# Mutating an antibody against an HTH cro/C1-type domain

The target is an HTH cro/C1-type domain-containing protein, possibly represented here by a single domain. The site spans several helices and their connecting loops, and mixes acidic, basic and nonpolar residues.

Target sequence: MRKKEDKYDFRAFGLAIKEARLKRGLTREQVGALIEIDPRYLTNIENKGQHPSIQVLYDLVSLLHVSVDEFFLPANNLVKSTRRLQIEKYMDSFTDKELSLMETLASGINEARNIED

Starting antibody Fv: VH: EVKLQQSGAELVKPGASVKLSCTASGFTLDDYEMHWVKQRPGQGLEWIGRIDAEDGGQKYDPKFQGKATITVDMYSNIAYLRLTSLTSEDTAVYYCGRLFDDDDPDLWGAGTTVTVSS VL: DIELTQSPSSVPVTLGESVSISCRSSTSLYGYNGKIYLYWFLQRPGQSPQLLIYYATKRASGVSDRFSGSGSGTDFTLRISRVEAGDFGVYYCLQDSGITVTFGSGTKLEIK

Predicted structure:
């Protein structure tokens, strides 16, 4: 289906997994025993960009405490204005209900912009 | 040239220990699994175990647990097989190998003959 | 413990004939990533083993297309077409799931 060059490149994620494993003093044999996978499959994930299954992804990040957001949310490279940083700071203290209201407001702004364009 | 150079033949007495070496040239061990394989005279191949040179993780066939120890010296780029409490059943040719890598072809040493004789 | 059963233990063959060697595993050799961890090796007299087939069906670099592997899950076959003098020796199947490695008992290919 998807062309090989269009697939997500897991090499950075794999390196992060390896670094987290080594920091914890674990061998691939030990991790493989803990999450019930082949150590060679783990080598391929860590060193060769092997795409993990969803279950293995969950097991690895849970065991090794690797950030999912760092790798799987699109990077935003824009320089953040003071106003943007202040808005983000307010949201840090929001409850889920308050974030839902914020989401509704953001959706309304986006709809208003599209009508004028 | 990429190769594995194994140490010379060993004649040892029962109950002794022996340490066999496997020197890598043309590549570094830290990217590979190194495997050891036993072949008794006129018999088939038996897997002894492997070491992941990058993290030192080892795995052995149960028949060799307690008999064999596989190590690597990353500074000298040498893999080792230590055999203890030798008996006549340990008389064999022992091969080292850089095996089962997805990207690089299998590479075997020429084998080291160990003879256990009283 | 994974067991590999090879048959036959020995097969006499005339040059130019074709031959098939069987390997049966006690359990499925599908790996977690969908690959089949079944390999075929040839050991010629007095030599180190030589890889012929990896992942059940793929020929190793430099191996003649006279060699082909087939099979699935637990039952595997190595076929050798137009046997040449350099093909005589002992053939081993092997499993390597990344956990342990098991060799089959071997099949000797010898001149009829």
């Amino acid at each position: 289906m998807r062309k090989k060059e269009d697939k997500y490149d897991f090499r950075a994620f794999g390196l992060a997994i390896k670094e987290a494993r080594l920091k914890r003093g674990l061998t691939r044999e030990q991790v493989g025993a803990l999450i019930e996978i082949d150590p060679r499959y783990l080598t391929n994930i860590e060193n060769k960009g092997q795409h993990p299954s969803i279950q293995v992804l969950y097991d690895l990040v849970s065991l090794l405490h690797v950030s999912v957001d760092e790798f799987f949310l699109p990077a935003n490279n824009l320089v953040k204005s003071t106003r943007r940083l202040q808005i983000e700071k307010y949201m840090d203290s929001f409850t889920d209900k308050e974030l839902s209201l914020m989401e509704t407001l953001a959706s309304g702004i986006n709809e208003a912009r599209n009508i004028e364009d | 040239e990429v190769k594995l150079q194994q140490s010379g033949a060993e004649l040892v007495k029962p109950g002794a220990s022996v340490k066999l070496s496997c020197t890598a040239s043309g590549f570094t061990l830290d990217d590979y699994e190194m495997h050891w394989v036993k072949q008794r005279p006129g018999q088939g191949l038996e897997w002894i175990g492997r070491i992941d040179a990058e993290d030192g993780g080892q795995k052995y066939d149960p028949k060799f647990q307690g008999k064999a120890t596989i190590t690597v010296d990353m500074y000298s780029n040498i893999a080792y097989l230590r055999l203890t409490s030798l008996t006549s059943e340990d008389t064999a040719v022992y091969y080292c190998g850089r095996l089962f890598d997805d990207d690089d072809p299998d590479l075997w040493g020429a084998g080291t003959t160990v003879t256990v004789s009283s | 413990d994974i067991e590999l059963t090879q048959s036959p233990s020995s097969v006499p063959v005339t040059l130019g004939e074709s031959v098939s060697i069987s390997c049966r595993s006690s359990t499925s050799l599908y790996g977690y990533n969908g690959k089949i961890y079944l390999y075929w090796f040839l050991q010629r007299p007095g030599q180190s083993p030589q890889l012929l087939i990896y992942y059940a069906t793929k020929r190793a670099s430099g191996v003649s297309d006279r060699f082909s592997g087939s099979g699935s899950g637990t039952d595997f076959t190595l076929r050798i077409s137009r046997v040449e003098a350099g093909d005589f020796g002992v053939y081993y199947c092997l499993q390597d799931s990344g956990i342990t490695v098991t060799f089959g008992s071997g099949t000797k290919l010898e001149i009829k």

Residues are numbered sequentially along each chain; antibody residues are marked heavy or light. Every structure and outcome here was computed, and none was measured. Each design was made from, and compared with, the best so far, called the template.

## 1. Heavy Arg50Leu/Asp52Tyr, light Gly31Asp

The first design altered CDR-H2 and CDR-L1. The starting antibody could not be placed reliably on the target, so the old residues had no assignable contacts. The design came out behind in the prediction. Its placement was also uncertain, leaving the result unexplained.

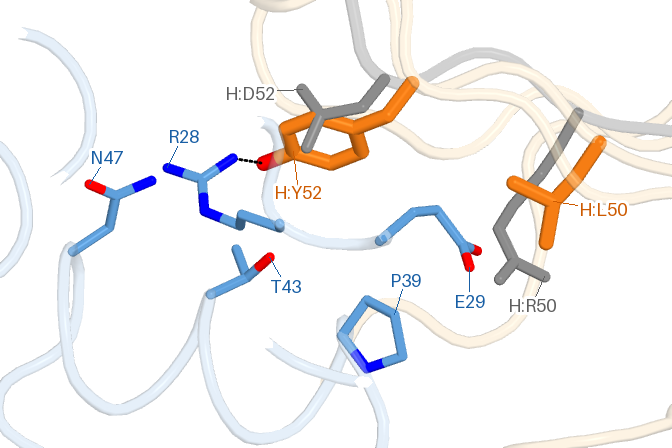
Heavy Arg50Leu/Asp52Tyr near target Arg28, Glu29 and Pro39, with old side chains gray, new ones orange and target residues blue. Throughout, dashed lines are the polar contacts of just the one model drawn; only those that persist from model to model count as bonds in the text.

## 2. Light Ser97Gly/Gly98Tyr

These CDR-L3 neighbors likewise had no known partners. The design was superior by the score and became the template. A defined pose emerged, with light Tyr98 against target Glu36, Ile37 and Asp38, and light Gly97 grazing Asp38. The ring may have supplied a missing packing surface, though neither mutation was tested alone.

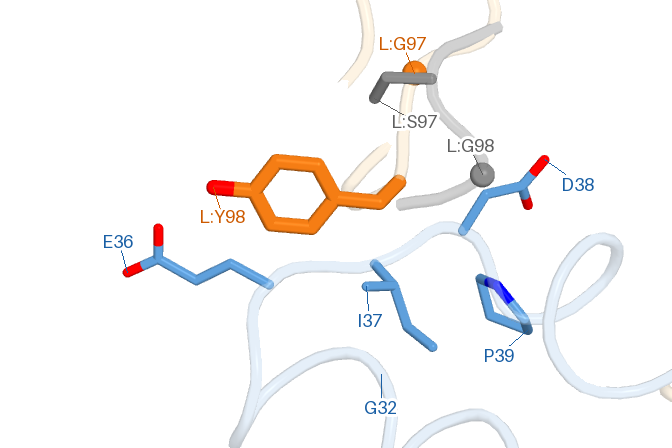
Light Ser97Gly/Gly98Tyr beside target Glu36, Ile37 and Asp38, with the old antibody overlaid on the new pose.

## 3. Heavy Arg50Asn/Glu54Gln, light Tyr32Arg

Heavy Arg50 formed a salt bridge with target Glu29. Heavy Glu54 paired with target Lys18 and Arg28 and hydrogen-bonded to Asn47. Light Tyr32 lay against target Ile37, Asp38 and Tyr41, bonding to the Asp38 backbone.

This design was expected to be a far weaker binder. No reliable pose remained. Neutralizing two paired CDR-H2 charges was a plausible cause, but the three effects could not be separated.

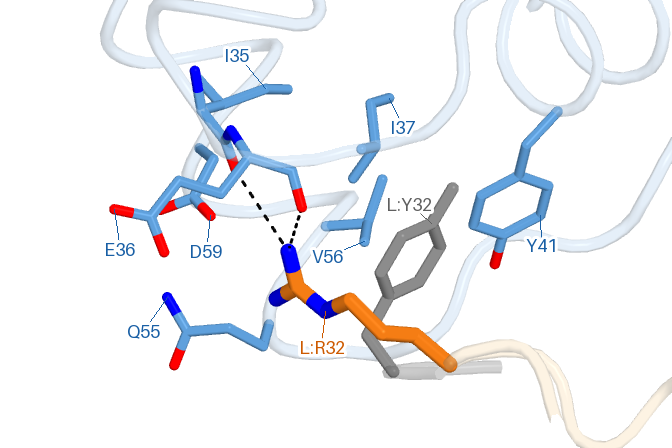
Light Tyr32Arg with target Ile37, Tyr41 and Asp59.

## 4. Heavy Asp55His/Asp101Asn

Heavy Asp55 paired with target Arg21, touched Thr27 and hydrogen-bonded to the Arg28 backbone, while heavy Asp101 paired with target Lys48. The prediction put the design far behind. Its placement became uncertain, perhaps because two basic patches each lost an acidic partner.

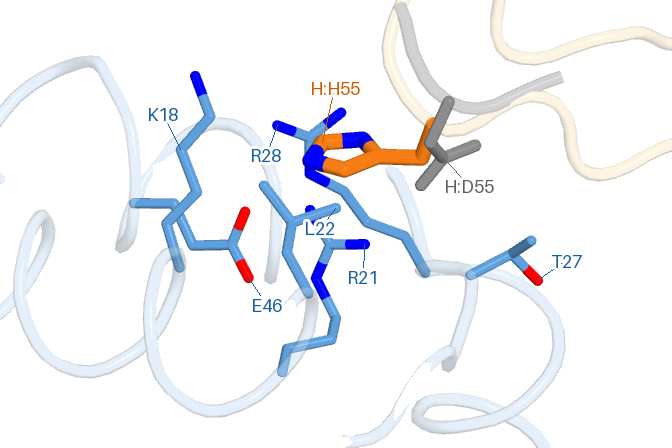
Heavy Asp55His near target Arg21, Thr27 and Arg28, overlaid on the template's pose.

## 5. Heavy Asp30Thr

Heavy Asp30, in CDR-H1, had no lasting contact with the target. The design scored about level and was not kept. Threonine found no partner either, and the loss of packing between heavy Glu33 and target Arg40 apparently mattered little.

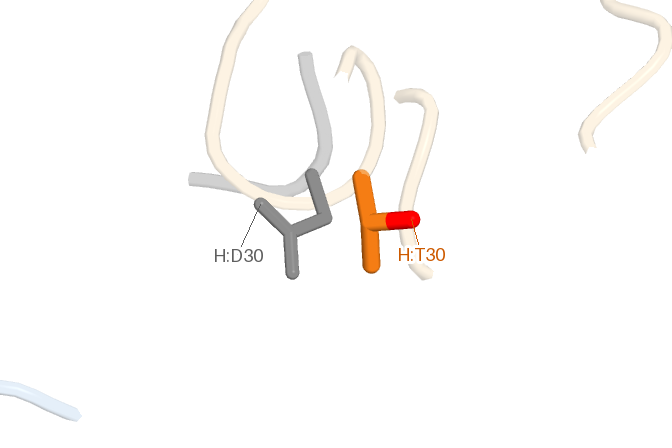
Heavy Asp30Thr, with no target residue close enough to draw.

## 6. Heavy His35Val/Asp103Glu

Heavy His35 made no consistent target contact, whereas heavy Asp103, in CDR-H3, paired with target Lys48. By the score, the design was far inferior. It had no dependable pose. Since glutamate preserved the charge, the cause may have been its extra length or lost structural support from heavy His35.

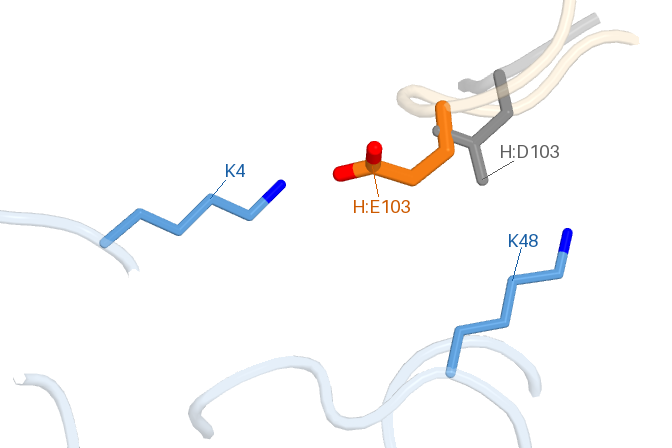
Heavy Asp103Glu with target Lys4 and Lys48.

## 7. Heavy Glu33Phe

Heavy Glu33, in CDR-H1, leaned on target Arg40 and formed a salt bridge with it, but also sat near the acidic Glu29 and Asp38. The design was expected to be a far stronger binder and became the template.

Heavy Phe33 rested against target Pro39 and Arg40, and light Tyr37 gained contact with target Asp38. Relieving repulsion and covering proline with a ring probably outweighed the lost salt bridge.

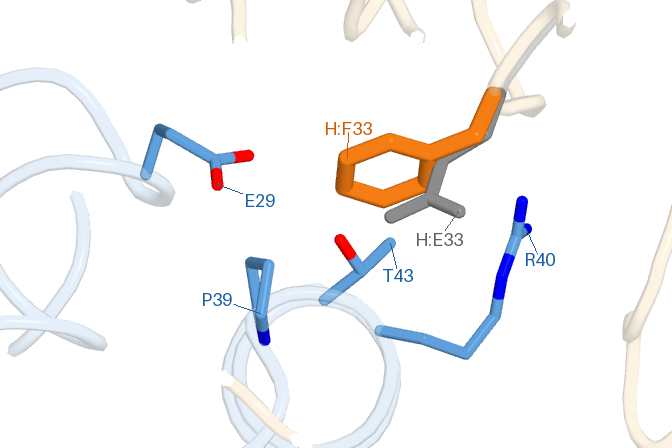
Heavy Glu33Phe beside target Glu29, Pro39 and Arg40.

## 8. Heavy Gln58Thr

Heavy Gln58, in CDR-H2, only brushed target Glu29. The prediction hardly moved, and the template stayed. Threonine was equally peripheral, and light Tyr37 lost its contact with target Asp38 at no evident cost.

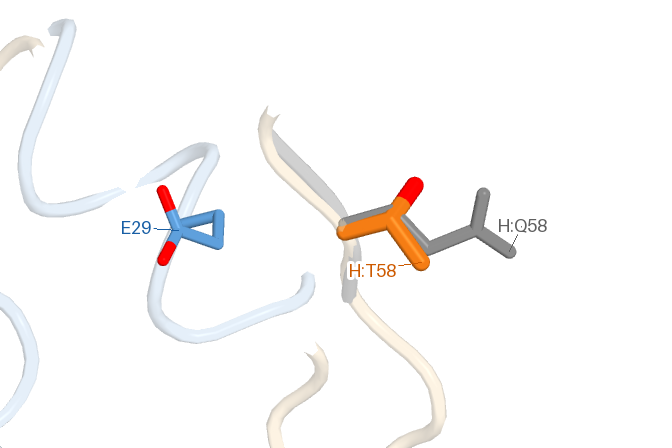
Heavy Gln58Thr near target Glu29.

## 9. Heavy Leu29Ile/Glu54Asp/Asp103His

Heavy Leu29 had no regular target partner. Heavy Glu54 engaged target Lys18, Arg28 and Asn47, and heavy Asp103 paired with target Lys48. The design came out behind in the prediction.

Heavy Ile29 remained off the interface, and heavy Asp54 kept both salt bridges but missed target Asn47. Heavy His103 merely touched target Lys48, which also lost its bridge to heavy Asp101. Light-chain contacts shifted, with gains at target Pro39 and Arg40 and a loss at Tyr41. These scattered changes identified no single cause.

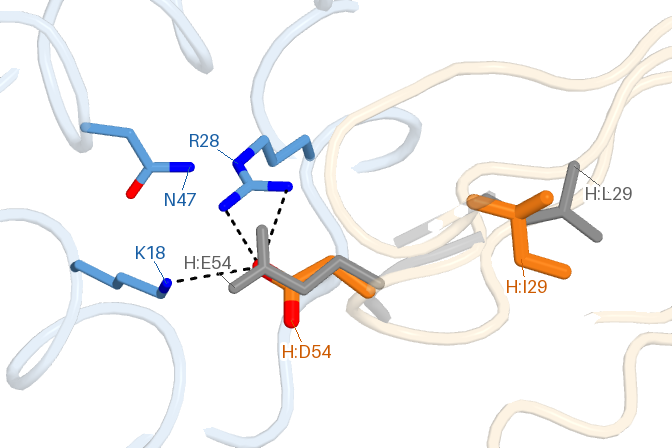
Heavy Leu29Ile/Glu54Asp with target Lys18, Arg28 and Asn47.

## 10. Heavy Glu54Asp, light Tyr32Arg/Tyr37His

Heavy Glu54 still engaged target Lys18, Arg28 and Asn47. Light Tyr32 now lay along target Glu36, Ile37 and Val56, and light Tyr37 touched target Asp38. Superior by the score, this design became the template.

Light Arg32 retained that packing, adding a salt bridge to target Asp59 and a hydrogen bond to the Ile35 backbone. Heavy Asp54 kept its salt bridges, and light His37 skimmed target Asp38 and Arg40. Heavy Arg50 reached target Pro39, while heavy Asp102 and light Tyr55 engaged target Arg40.

Arginine's long stem and charged tip seemed suited to this partly nonpolar, partly acidic patch. However, it was never tested alone, and design 3 had carried it with the opposite result.

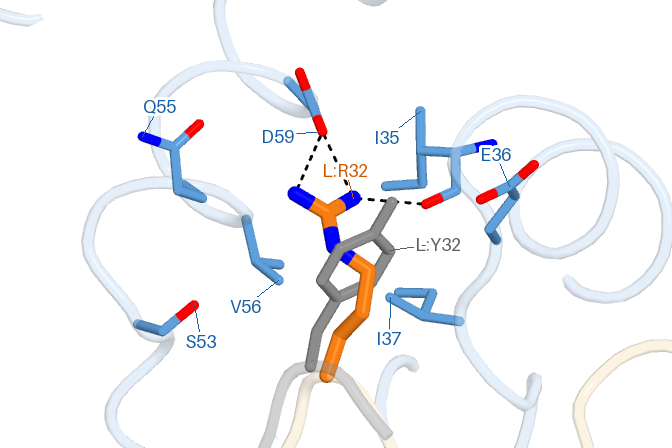
Light Tyr32Arg among target Ile35, Glu36, Ile37, Val56 and Asp59.

## 11. Heavy Asp52Phe, light Tyr39Asp/Tyr98Gly

Heavy Asp52 paired with target Arg28, light Tyr39 hydrogen-bonded to target Arg40, and light Tyr98 covered target Glu36 through Asp38. Far weaker binding was expected for this design. It could not be positioned reliably, probably because it disturbed three anchoring points together.

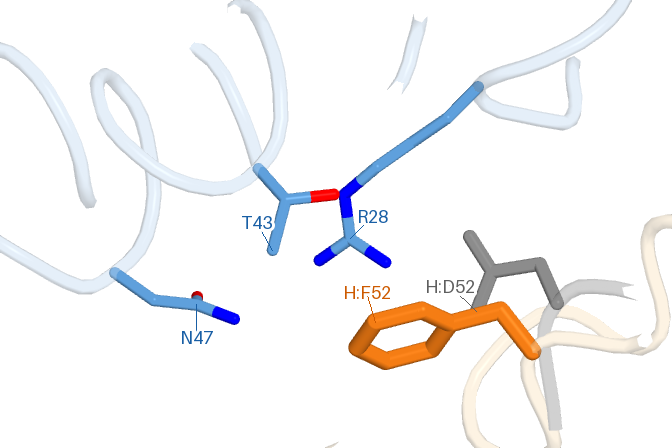
Heavy Asp52Phe near target Arg28, Thr43 and Asn47.

## 12. Heavy Asp103His

Heavy Asp103 shared target Lys48 with heavy Asp101. The design was roughly even by the score and was not adopted. Histidine lay against the lysine, and both salt bridges disappeared. They therefore seemed dispensable here, suggesting that design 4 had suffered mainly through heavy position 55.

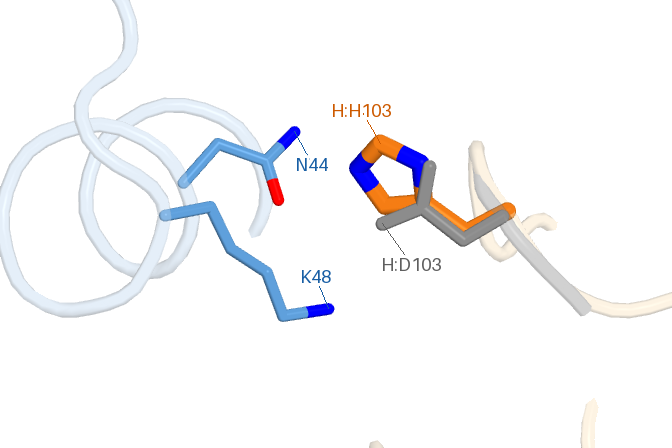
Heavy Asp103His with target Asn44 and Lys48.

## 13. Heavy Gln58Thr

This mutation was repeated on the newer template, where heavy Gln58 still skirted target Glu29. Predicted binding was essentially unchanged, so the template stayed. Threonine made the same marginal contact, consistent with a tolerant position.

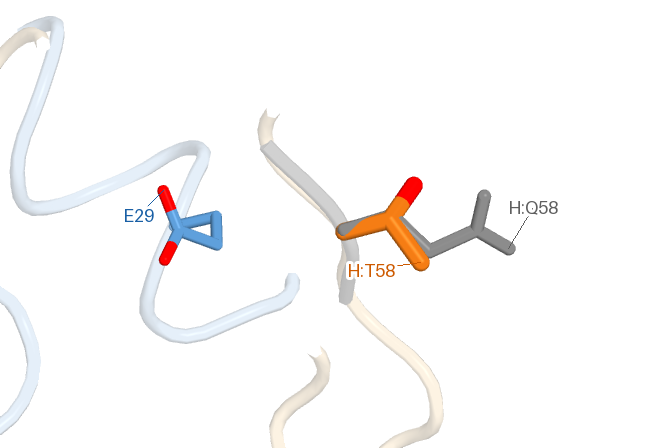
Heavy Gln58Thr beside target Glu29.

## 14. Heavy Asp55Ser

Heavy Asp55 still held target Arg21, Thr27 and the Arg28 backbone. The design fell far behind in the prediction. No convincing pose survived this single change. Serine, like histidine earlier, lacked the carboxylate that could both pair with arginine and accept a backbone hydrogen bond.

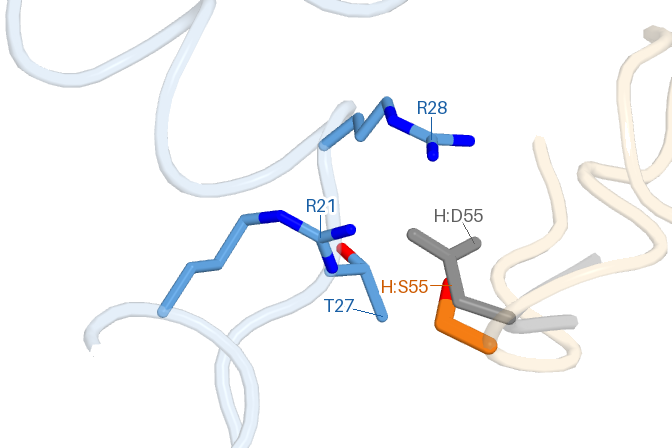
Heavy Asp55Ser with target Arg21, Thr27 and Arg28.

## The resulting antibody

Design 10 was best overall, with a confidently modelled interface, and was expected to be a far stronger binder than the start. It carried heavy Glu33Phe/Glu54Asp and light Tyr32Arg/Tyr37His/Ser97Gly/Gly98Tyr.

Final sequence: VH: EVKLQQSGAELVKPGASVKLSCTASGFTLDDYFMHWVKQRPGQGLEWIGRIDADDGGQKYDPKFQGKATITVDMYSNIAYLRLTSLTSEDTAVYYCGRLFDDDDPDLWGAGTTVTVSS VL: DIELTQSPSSVPVTLGESVSISCRSSTSLYGRNGKIHLYWFLQRPGQSPQLLIYYATKRASGVSDRFSGSGSGTDFTLRISRVEAGDFGVYYCLQDGYITVTFGSGTKLEIK

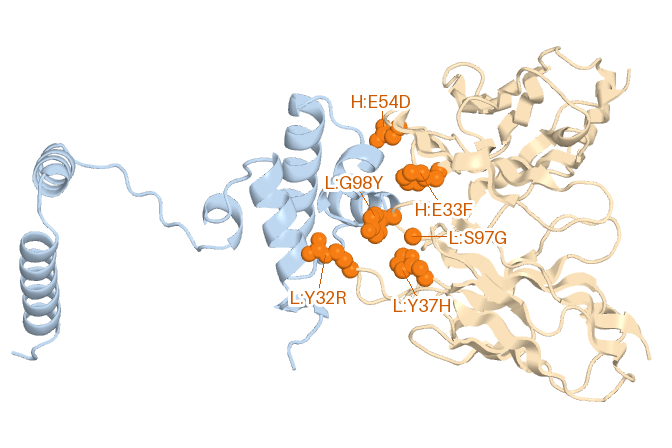
The final complex, with the target pale blue, the antibody pale orange and mutated side chains as orange spheres.

## What this target wants

The predictions favored acidic residues at heavy 52, 54 and 55, facing target Lys18, Arg21 and Arg28, with heavy Arg50 opposite target Glu29. They favored an aromatic ring at heavy 33 over target Pro39 and Arg40. Evidence from single mutations was strongest for heavy Phe33 and Asp55.

Combined mutations supported light Tyr98 along target Glu36 through Asp38, and light Arg32 reaching target Asp59. In the final model, target Arg40 was also held by heavy Phe100 and Asp102 and light Tyr39, Tyr55 and Asp96.

The predictions argued against an acid at heavy 33, neutralizing heavy 55, or removing several anchors together. Heavy 30 and 58 tolerated threonine, and the salt bridges to target Lys48 appeared optional.